Side-chain edits in a nanobody against a stress-response A/B barrel protein

The binder, a nanobody, covered a largely helical surface of a stress-response A/B barrel domain-containing protein from Verrucomicrobiota. All structures were predicted and all outcomes came from comparing modelled interfaces, so nothing was measured.

Target sequence: MIHNVYFWLKKEVTAEQRATFESELKLLPKISYLASGAVGKPAATEARPVTDHSFDYSLSLTFKTMAEHVFYQGDCPDHKRFVDKCKPLFEKVIVYDTEELA

Starting binder: QVQLQESGGGLVQAGGSLRLSCAASGRTDSIYFMGWFRQAPGTEREFVAAIDVIVDSTYYADSVKGRFTISIDKAKNTVYLQMNSLKPEDTAVYYCAAVVPLDEYLDKVYWGQGTQVTVSS

Co-folded model of the target and the binder:
């Protein structure tokens, strides 16, 4: 299952706070039980009606099973650390959780 | 608050079967996921099996697929783990877990006290 998250930060976020956000975000793909993980920002692709470049950062974490994602949400120190440090900076967060088509 | 009470552990010979039960009480209406973990001495706690209590989807660790079956009685808020074809490697303390939403970004896991399963060769 793939956990996709898009972040919009508050307008008043400082350069120092943004640097902190980036450093904390980069730790999440390193979680040992992930199948894979990546973080990013909007790529310079062509502006199209179906393309949304308005987010500030993205996170993509692939879990081996739904159960590991559930325990990431409820019992993961790395995830809790990220939320505790970075939640004050969030203006908007959108989550797209997907399961693989058979 | 959620309280979990496990039962059904014990001693069994290899190839045998056991059925674990976990009854949830307290504020159970927010539970959306229940499951089992296990921990043998000198190892980290490992995932065994889980069930999404809303849609009844089940999940298993590779080491137990085909031997263990998780099920739920939603009226009793009780999850069961049927363990067949038990191996000495299945010897561990088995912990029940229940997951509830906490806030916009985090959930909370409640744990039982554990029940010992010992598989003799």
């Amino acid at each position: 299952m793939i956990h996709n998250v898009y972040f919009w930060l508050k307008k008043e976020v400082t350069a120092e706070q943004r640097a902190t956000f980036e450093s904390e975000l980069k730790l999440l793909p390193k979680i040992s039980y992930l199948a894979s993980g990546a973080v990013g920002k909007p790529a310079a692709t062509e502006a199209r009606p179906v393309t949304d470049h308005s987010f500030d950062y993205s996170l993509s974490l692939t879990f081996k099973t739904m159960a590991e994602h559930v325990f990431y949400q409820g019992d993961c120190p790395d995830h809790k650390r990220f939320v505790d440090k970075c939640k004050p900076l969030f203006e908007k967060v959108i989550v797209y959780d997907t399961e693989e088509l058979a | 608050q959620v309280q979990l009470q496990e039962s059904g552990g014990g001693l069994v010979q290899a190839g045998g079967s056991l059925r674990l039960s976990c009854a949830a009480s307290g504020r159970t209406d927010s539970i959306y996921f229940m499951g089992w973990f296990r921990q043998a001495p000198g190892t980290e706690r490992e995932f065994v099996a889980a069930i999404d209590v809303i849609v009844d989807s089940t999940y298993y660790a590779d080491s137990v697929k085909g031997r263990f079956t998780i099920s739920i009685d939603k009226a009793k808020n009780t999850v069961y783990l049927q363990m067949n074809s038990l191996k000495p490697e299945d010897t561990a303390v088995y912990y029940c877990a229940a997951v509830v939403p906490l806030d916009e970004y985090l959930d909370k896991v409640y744990w039982g006290q554990g029940t010992q399963v010992t598989v003799s060769s």

Numbering is sequential along each chain, not by an antibody scheme. At the start, the binder's CDR1, CDR2 and framework lay against target M66, A67, V70 and F71, while CDR3 extended from V70 past Q73 and H79 to V93. Each candidate was made from the running best and compared with it.

In the Y32→N + Y105→E candidate, predicted binding was far weaker than in the starting design. Binder Y32 in CDR1 had touched target V70, and Y105 in CDR3 had rested against target V83, K87, F90 and V93. With both rings replaced by polar groups, no reliable pose emerged, and the effects could not be separated.

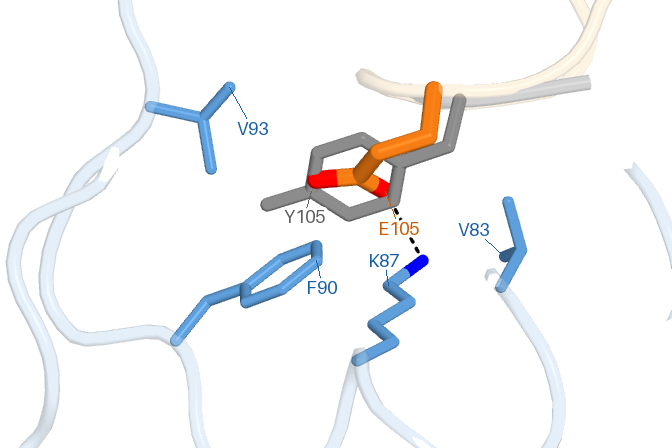
Y105→E beside target V83, K87, F90 and V93, with the old side chain gray, the new one orange and target residues blue. Throughout, dashed lines are the polar contacts of just the one model drawn; the description keeps to bonds found in a majority of the models.

Y32→F shifted predicted binding favorably and was carried forward. Both rings met target V70, so the contacts did not explain the gain, although dropping a hydroxyl may have suited this nonpolar neighbor.

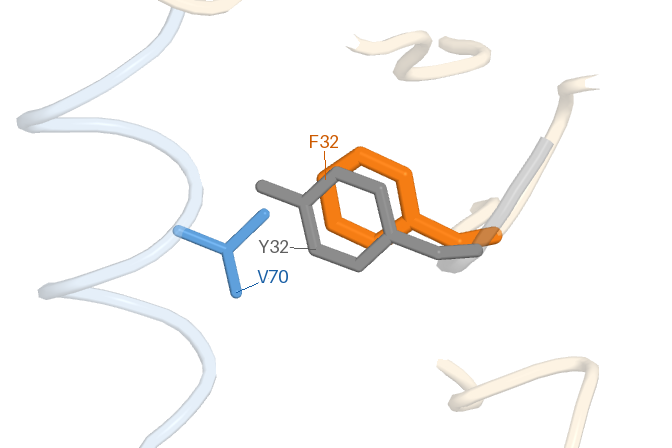
Y32→F beside target V70.

With A50→P, expected affinity fell sharply. Alanine in CDR2 had grazed target A67 and F71. Proline settled against A67, but binder F32 lost target V70, and binder F33 and F37 lost target F71. Proline's constrained backbone may have disturbed the surrounding surface.

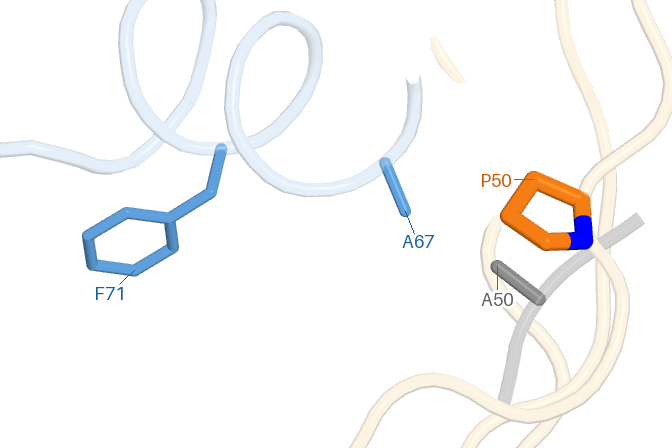
A50→P beside target A67 and F71.

As a result of F33→I, computed affinity decreased greatly. The CDR1 ring had spanned target A67, V70 and F71, whereas isoleucine kept no steady contact. Binder F32 and Y59 also lost contacts, and new ones from framework F37 and W111 evidently did not compensate.

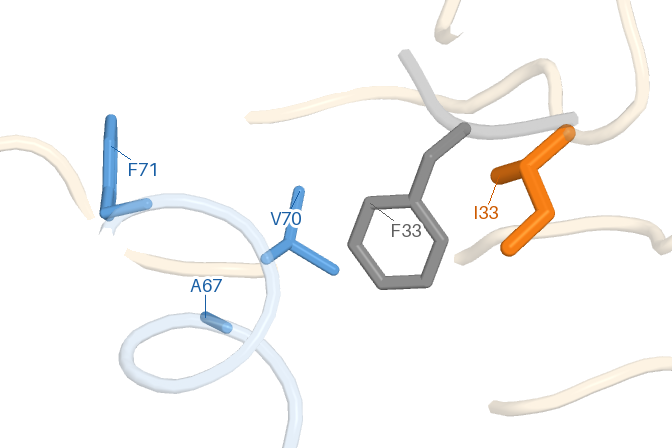
F33→I beside target A67, V70 and F71.

D107→S made for an essentially unchanged binder in the model and was not retained. Serine preserved this CDR3 position's contact with target Q73, including a hydrogen bond between the two backbones, which requires no acidic side chain.

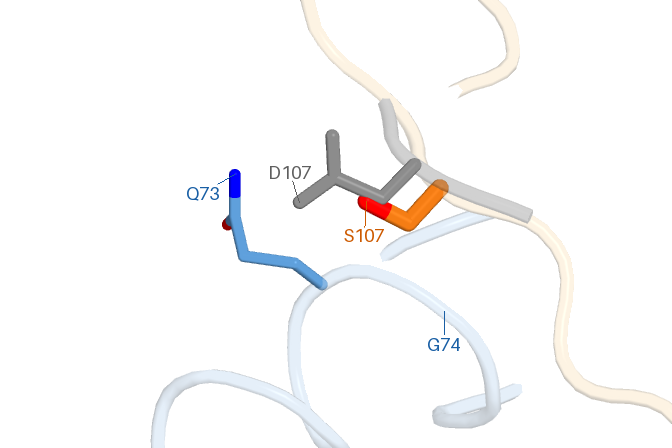
D107→S beside target Q73 and G74.

F33→I + V109→L made predicted binding much weaker. Binder I33 only brushed target V70, while L109 in CDR3 kept target G74 and exchanged F71 and D75 for V70. Because F33→I had been very costly alone, the result said little about leucine.

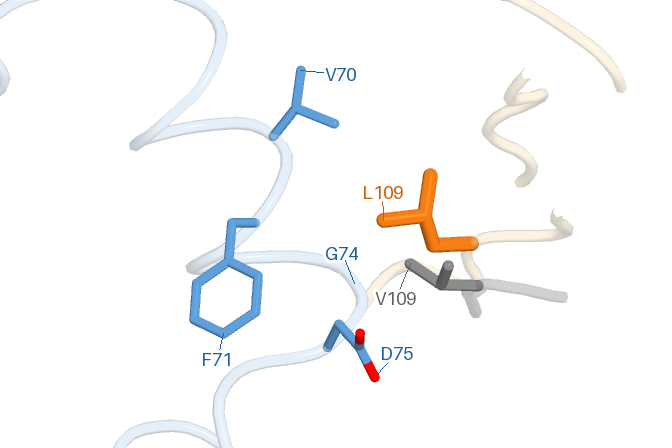
V109→L beside target V70, F71, G74 and D75.

In the D103→Q + D107→H candidate, the modelled association was weaker than in the running best. Binder position 103 in CDR3 lost a marginal contact with target K87. H107 kept its backbone bond to target Q73 and reached V70, but binder Y105 lost its own backbone hydrogen bond to Q73. Neither edit was isolated.

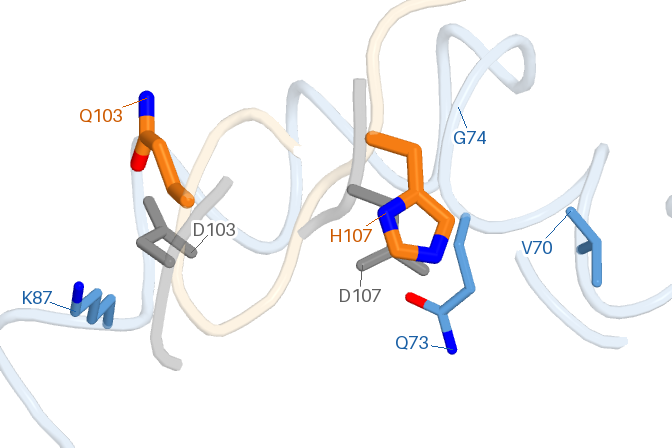
D103→Q + D107→H beside target V70, Q73, G74 and K87.

F33→L + Y105→R shifted predicted binding very unfavorably. Two aromatic contacts were removed together, and the complex could not be placed with confidence. Arginine would plausibly be ill-suited to the hydrophobic patch beside positively charged target K87, but its share of the loss was unknown.

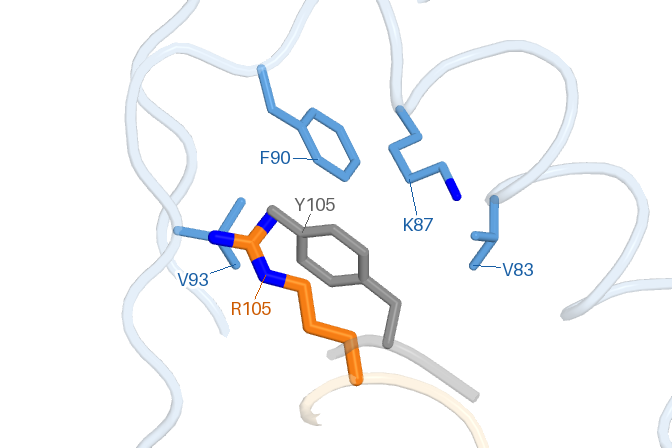
Y105→R beside target V83, K87, F90 and V93, with the variant laid onto the earlier design's pose.

With V99→I + K108→L, both in CDR3, expected affinity dropped steeply. Binder I99 retained target V70 but lost F71, and L108 gave up lysine's slight touch on target G74. Binder F32 and F33 lost contacts too, suggesting that the pair unsettled the packing along the helix.

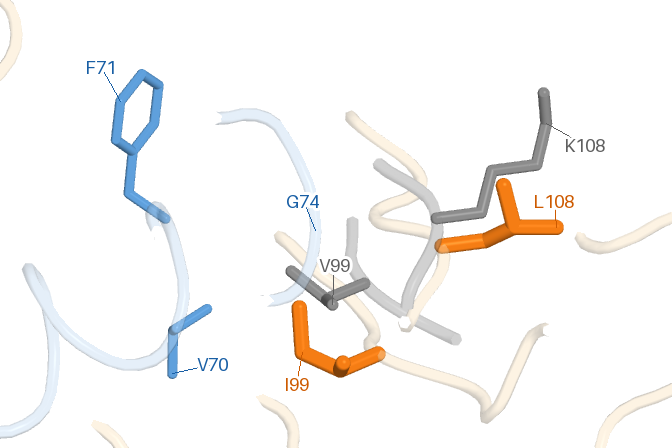
V99→I + K108→L beside target V70, F71 and G74.

After F33→L alone, computed affinity decreased greatly. Leucine merely grazed target V70, and binder A97 and V99 came away from target F71. Together with the isoleucine result, this suggested that hydrophobicity was insufficient without a broad, flat ring.

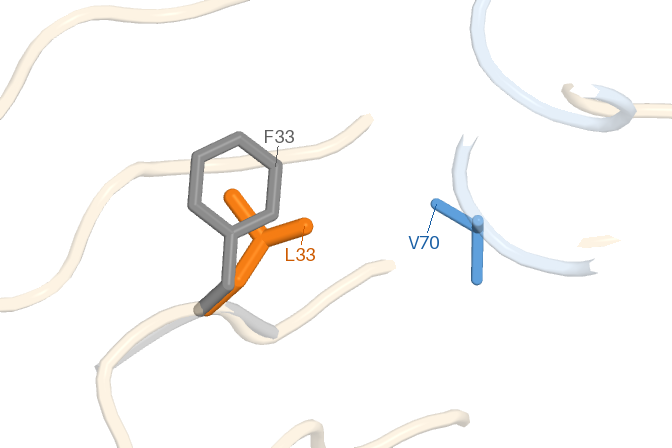
F33→L beside target V70, with the old binder laid onto the new pose.

L106→M made for a better predicted binder and was carried forward. Leucine in CDR3 had lain against target K80 and V83, and methionine added H79. Its longer, unbranched side chain probably followed this helical surface more closely.

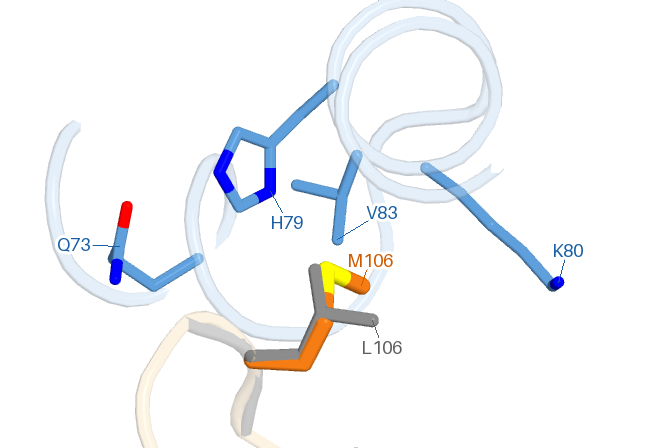
L106→M beside target Q73, H79, K80 and V83.

A50→L + D103→G made modelled binding stronger, and both edits were kept. Binder L50 lay against target M66 and A67, apparently filling space that alanine had left, while G103 had no steady contact. Binder F33 moved from target A67 to M66 and binder Y59 gained a hydrogen bond to target E99, although binder F32 and F37 lost contacts. The gain belonged to the pair.

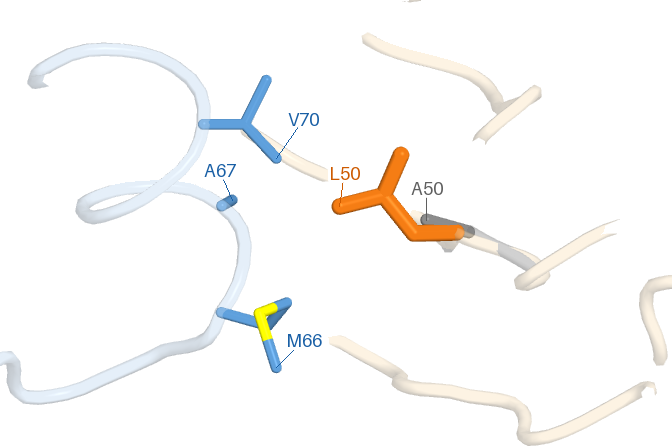
A50→L beside target M66, A67 and V70, with the old binder laid onto the new pose.

In the F33→Y + Y59→T candidate, predicted binding was far weaker than in the running best. Binder Y33 lost phenylalanine's contacts with target M66 and V70. T59 in CDR2 scarcely reached target M66 and E99 and lacked tyrosine's hydrogen bond. Either the added hydroxyl at 33 or the shorter side chain at 59 could have contributed.

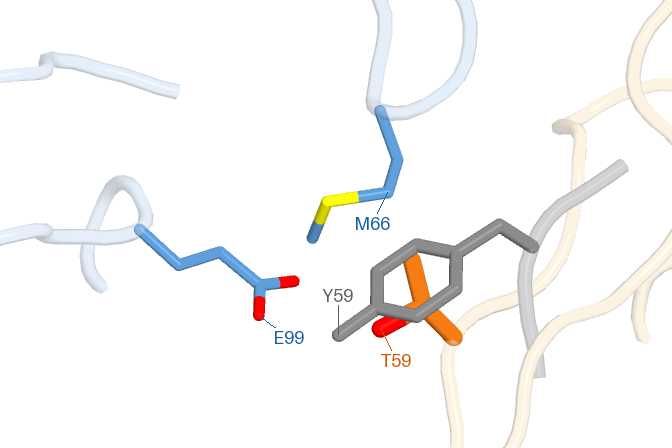
Y59→T beside target M66 and E99.

D107→N shifted predicted binding very unfavorably. The contact and backbone bond with target Q73 persisted, leaving the loss unexplained. Charge removal alone was an unlikely cause, since serine had been tolerated, albeit in an earlier design.

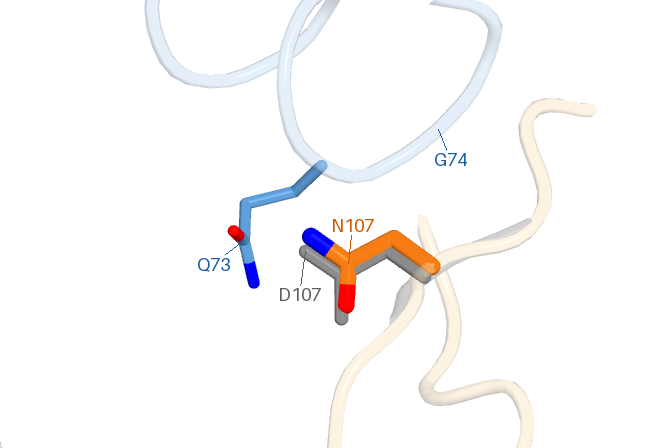
D107→N beside target Q73 and G74.

With V55→G + V109→I, expected affinity increased, and both edits were carried forward. Binder position 55 in CDR2 had no steady contact before or after. V109 had by then only skimmed target V70, G74 and D75, whereas the larger isoleucine sat firmly against V70 and G74. This offered a plausible explanation, though a contribution from glycine could not be excluded.

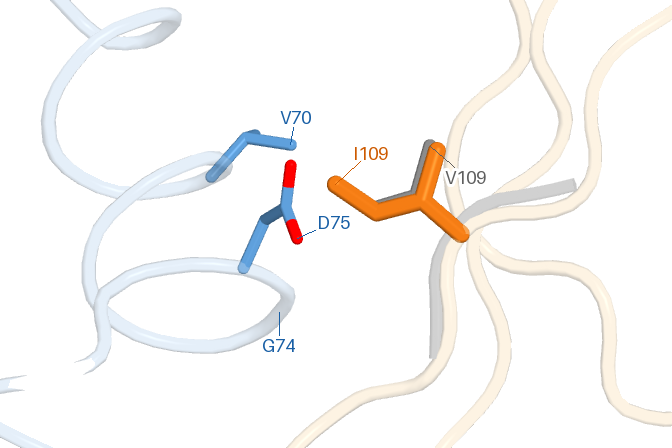
V109→I beside target V70, G74 and D75.

As a result of Y59→K + M106→A, computed affinity decreased greatly. Binder K59 formed a salt bridge with target E99 but lost M66, and A106 was too short to retain target K80 and V83. Binder F33 and L50 also left target M66. The new charge pair evidently did not offset the lost packing.

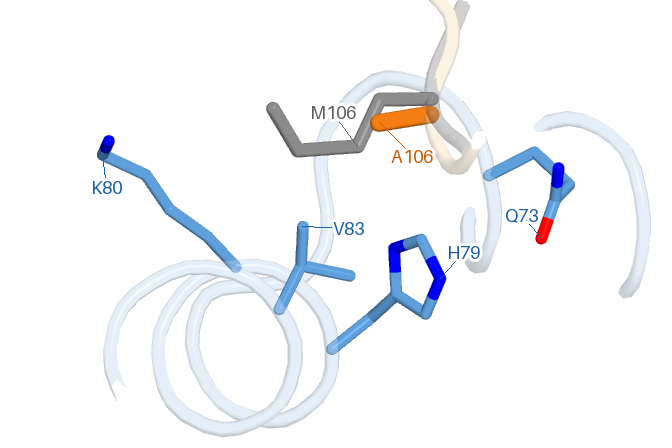
M106→A beside target Q73, H79, K80 and V83.

D107→Q made for a much worse predicted binder. Glutamine kept the backbone bond to target Q73, but binder Y105 lost its bond to that residue, as in the candidate containing H107. A change in loop shape was possible, but no such loss had accompanied the similarly costly asparagine.

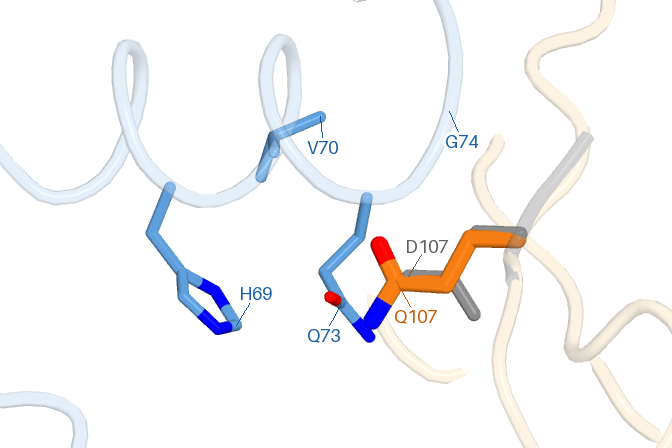
D107→Q beside target H69, V70, Q73 and G74.

Y105→V + M106→L made modelled binding weaker. Binder V105 retained the backbone bond to target Q73 and the contact with V83, but fell short of K87, F90 and V93. L106 traded target K80 for H79. Both edits may have contributed, as methionine had already outperformed leucine.

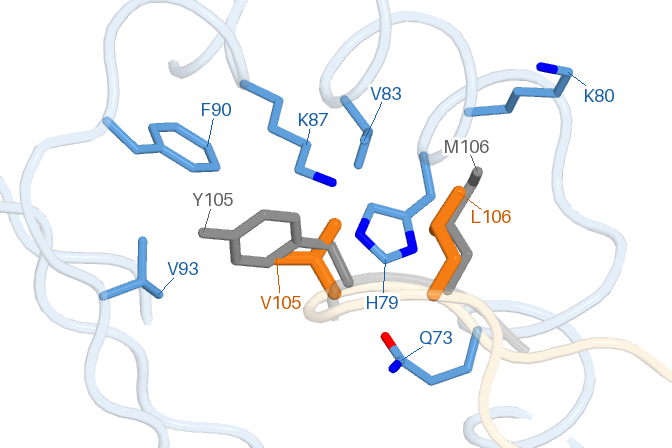
Y105→V + M106→L beside target Q73, H79, K80, V83, K87, F90 and V93.

In the Y59→S candidate, predicted binding was weaker than in the running best. Serine only brushed target M66 and lost the hydrogen bond to target E99, while binder L50 left target A67. A hydroxyl apparently needed tyrosine's ring to carry it within reach and supply the packing.

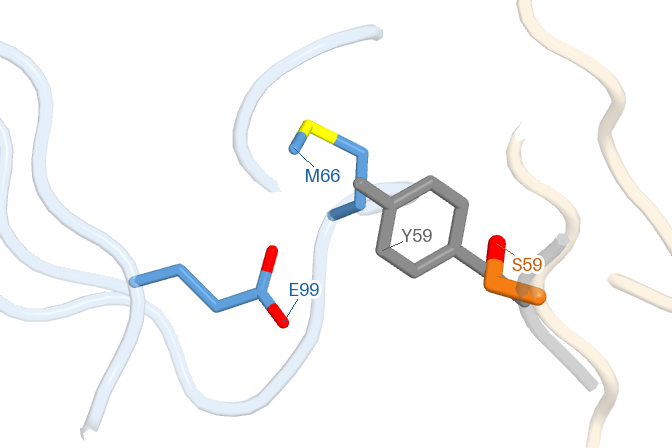
Y59→S beside target M66 and E99.

The best design overall combined Y32→F + A50→L + V55→G + D103→G + L106→M + V109→I. Its interface was modelled with confidence, and it was predicted to bind far better than the starting design.

Final binder: QVQLQESGGGLVQAGGSLRLSCAASGRTDSIFFMGWFRQAPGTEREFVALIDVIGDSTYYADSVKGRFTISIDKAKNTVYLQMNSLKPEDTAVYYCAAVVPLGEYMDKIYWGQGTQVTVSS

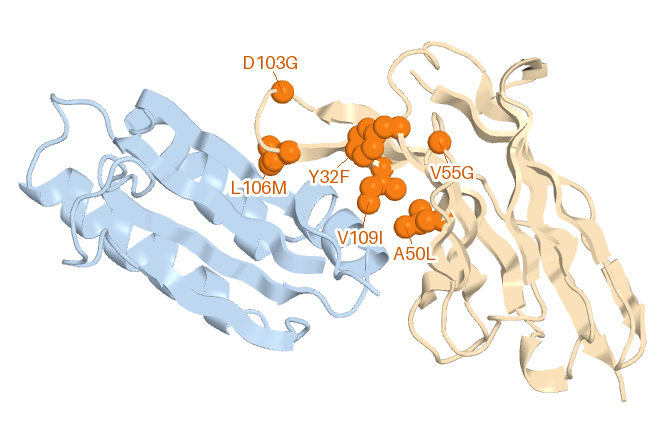
The final complex, with the target pale blue, the binder pale orange and side chains that differ from the start as orange spheres.

For this target, the predictions favored nonpolar coverage of M66, A67 and V70 by binder F33, F47, L50, V99 and I109, although L50 and I109 were only tested alongside other edits. Position 33 needed phenylalanine rather than a branched aliphatic group. Tyrosine was preferred at binder position 59, where it both met target M66 and hydrogen-bonded to E99. In CDR3, the predictions favored a large ring at 105 across target V83, K87, F90 and V93, and flexible methionine at 106 against K80 and V83. Binder positions 105 and 107 also made backbone hydrogen bonds to target Q73, with aspartate or serine acceptable at 107. The predictions argued against proline at 50, asparagine or glutamine at 107, and replacing the aromatic anchors with smaller or charged side chains.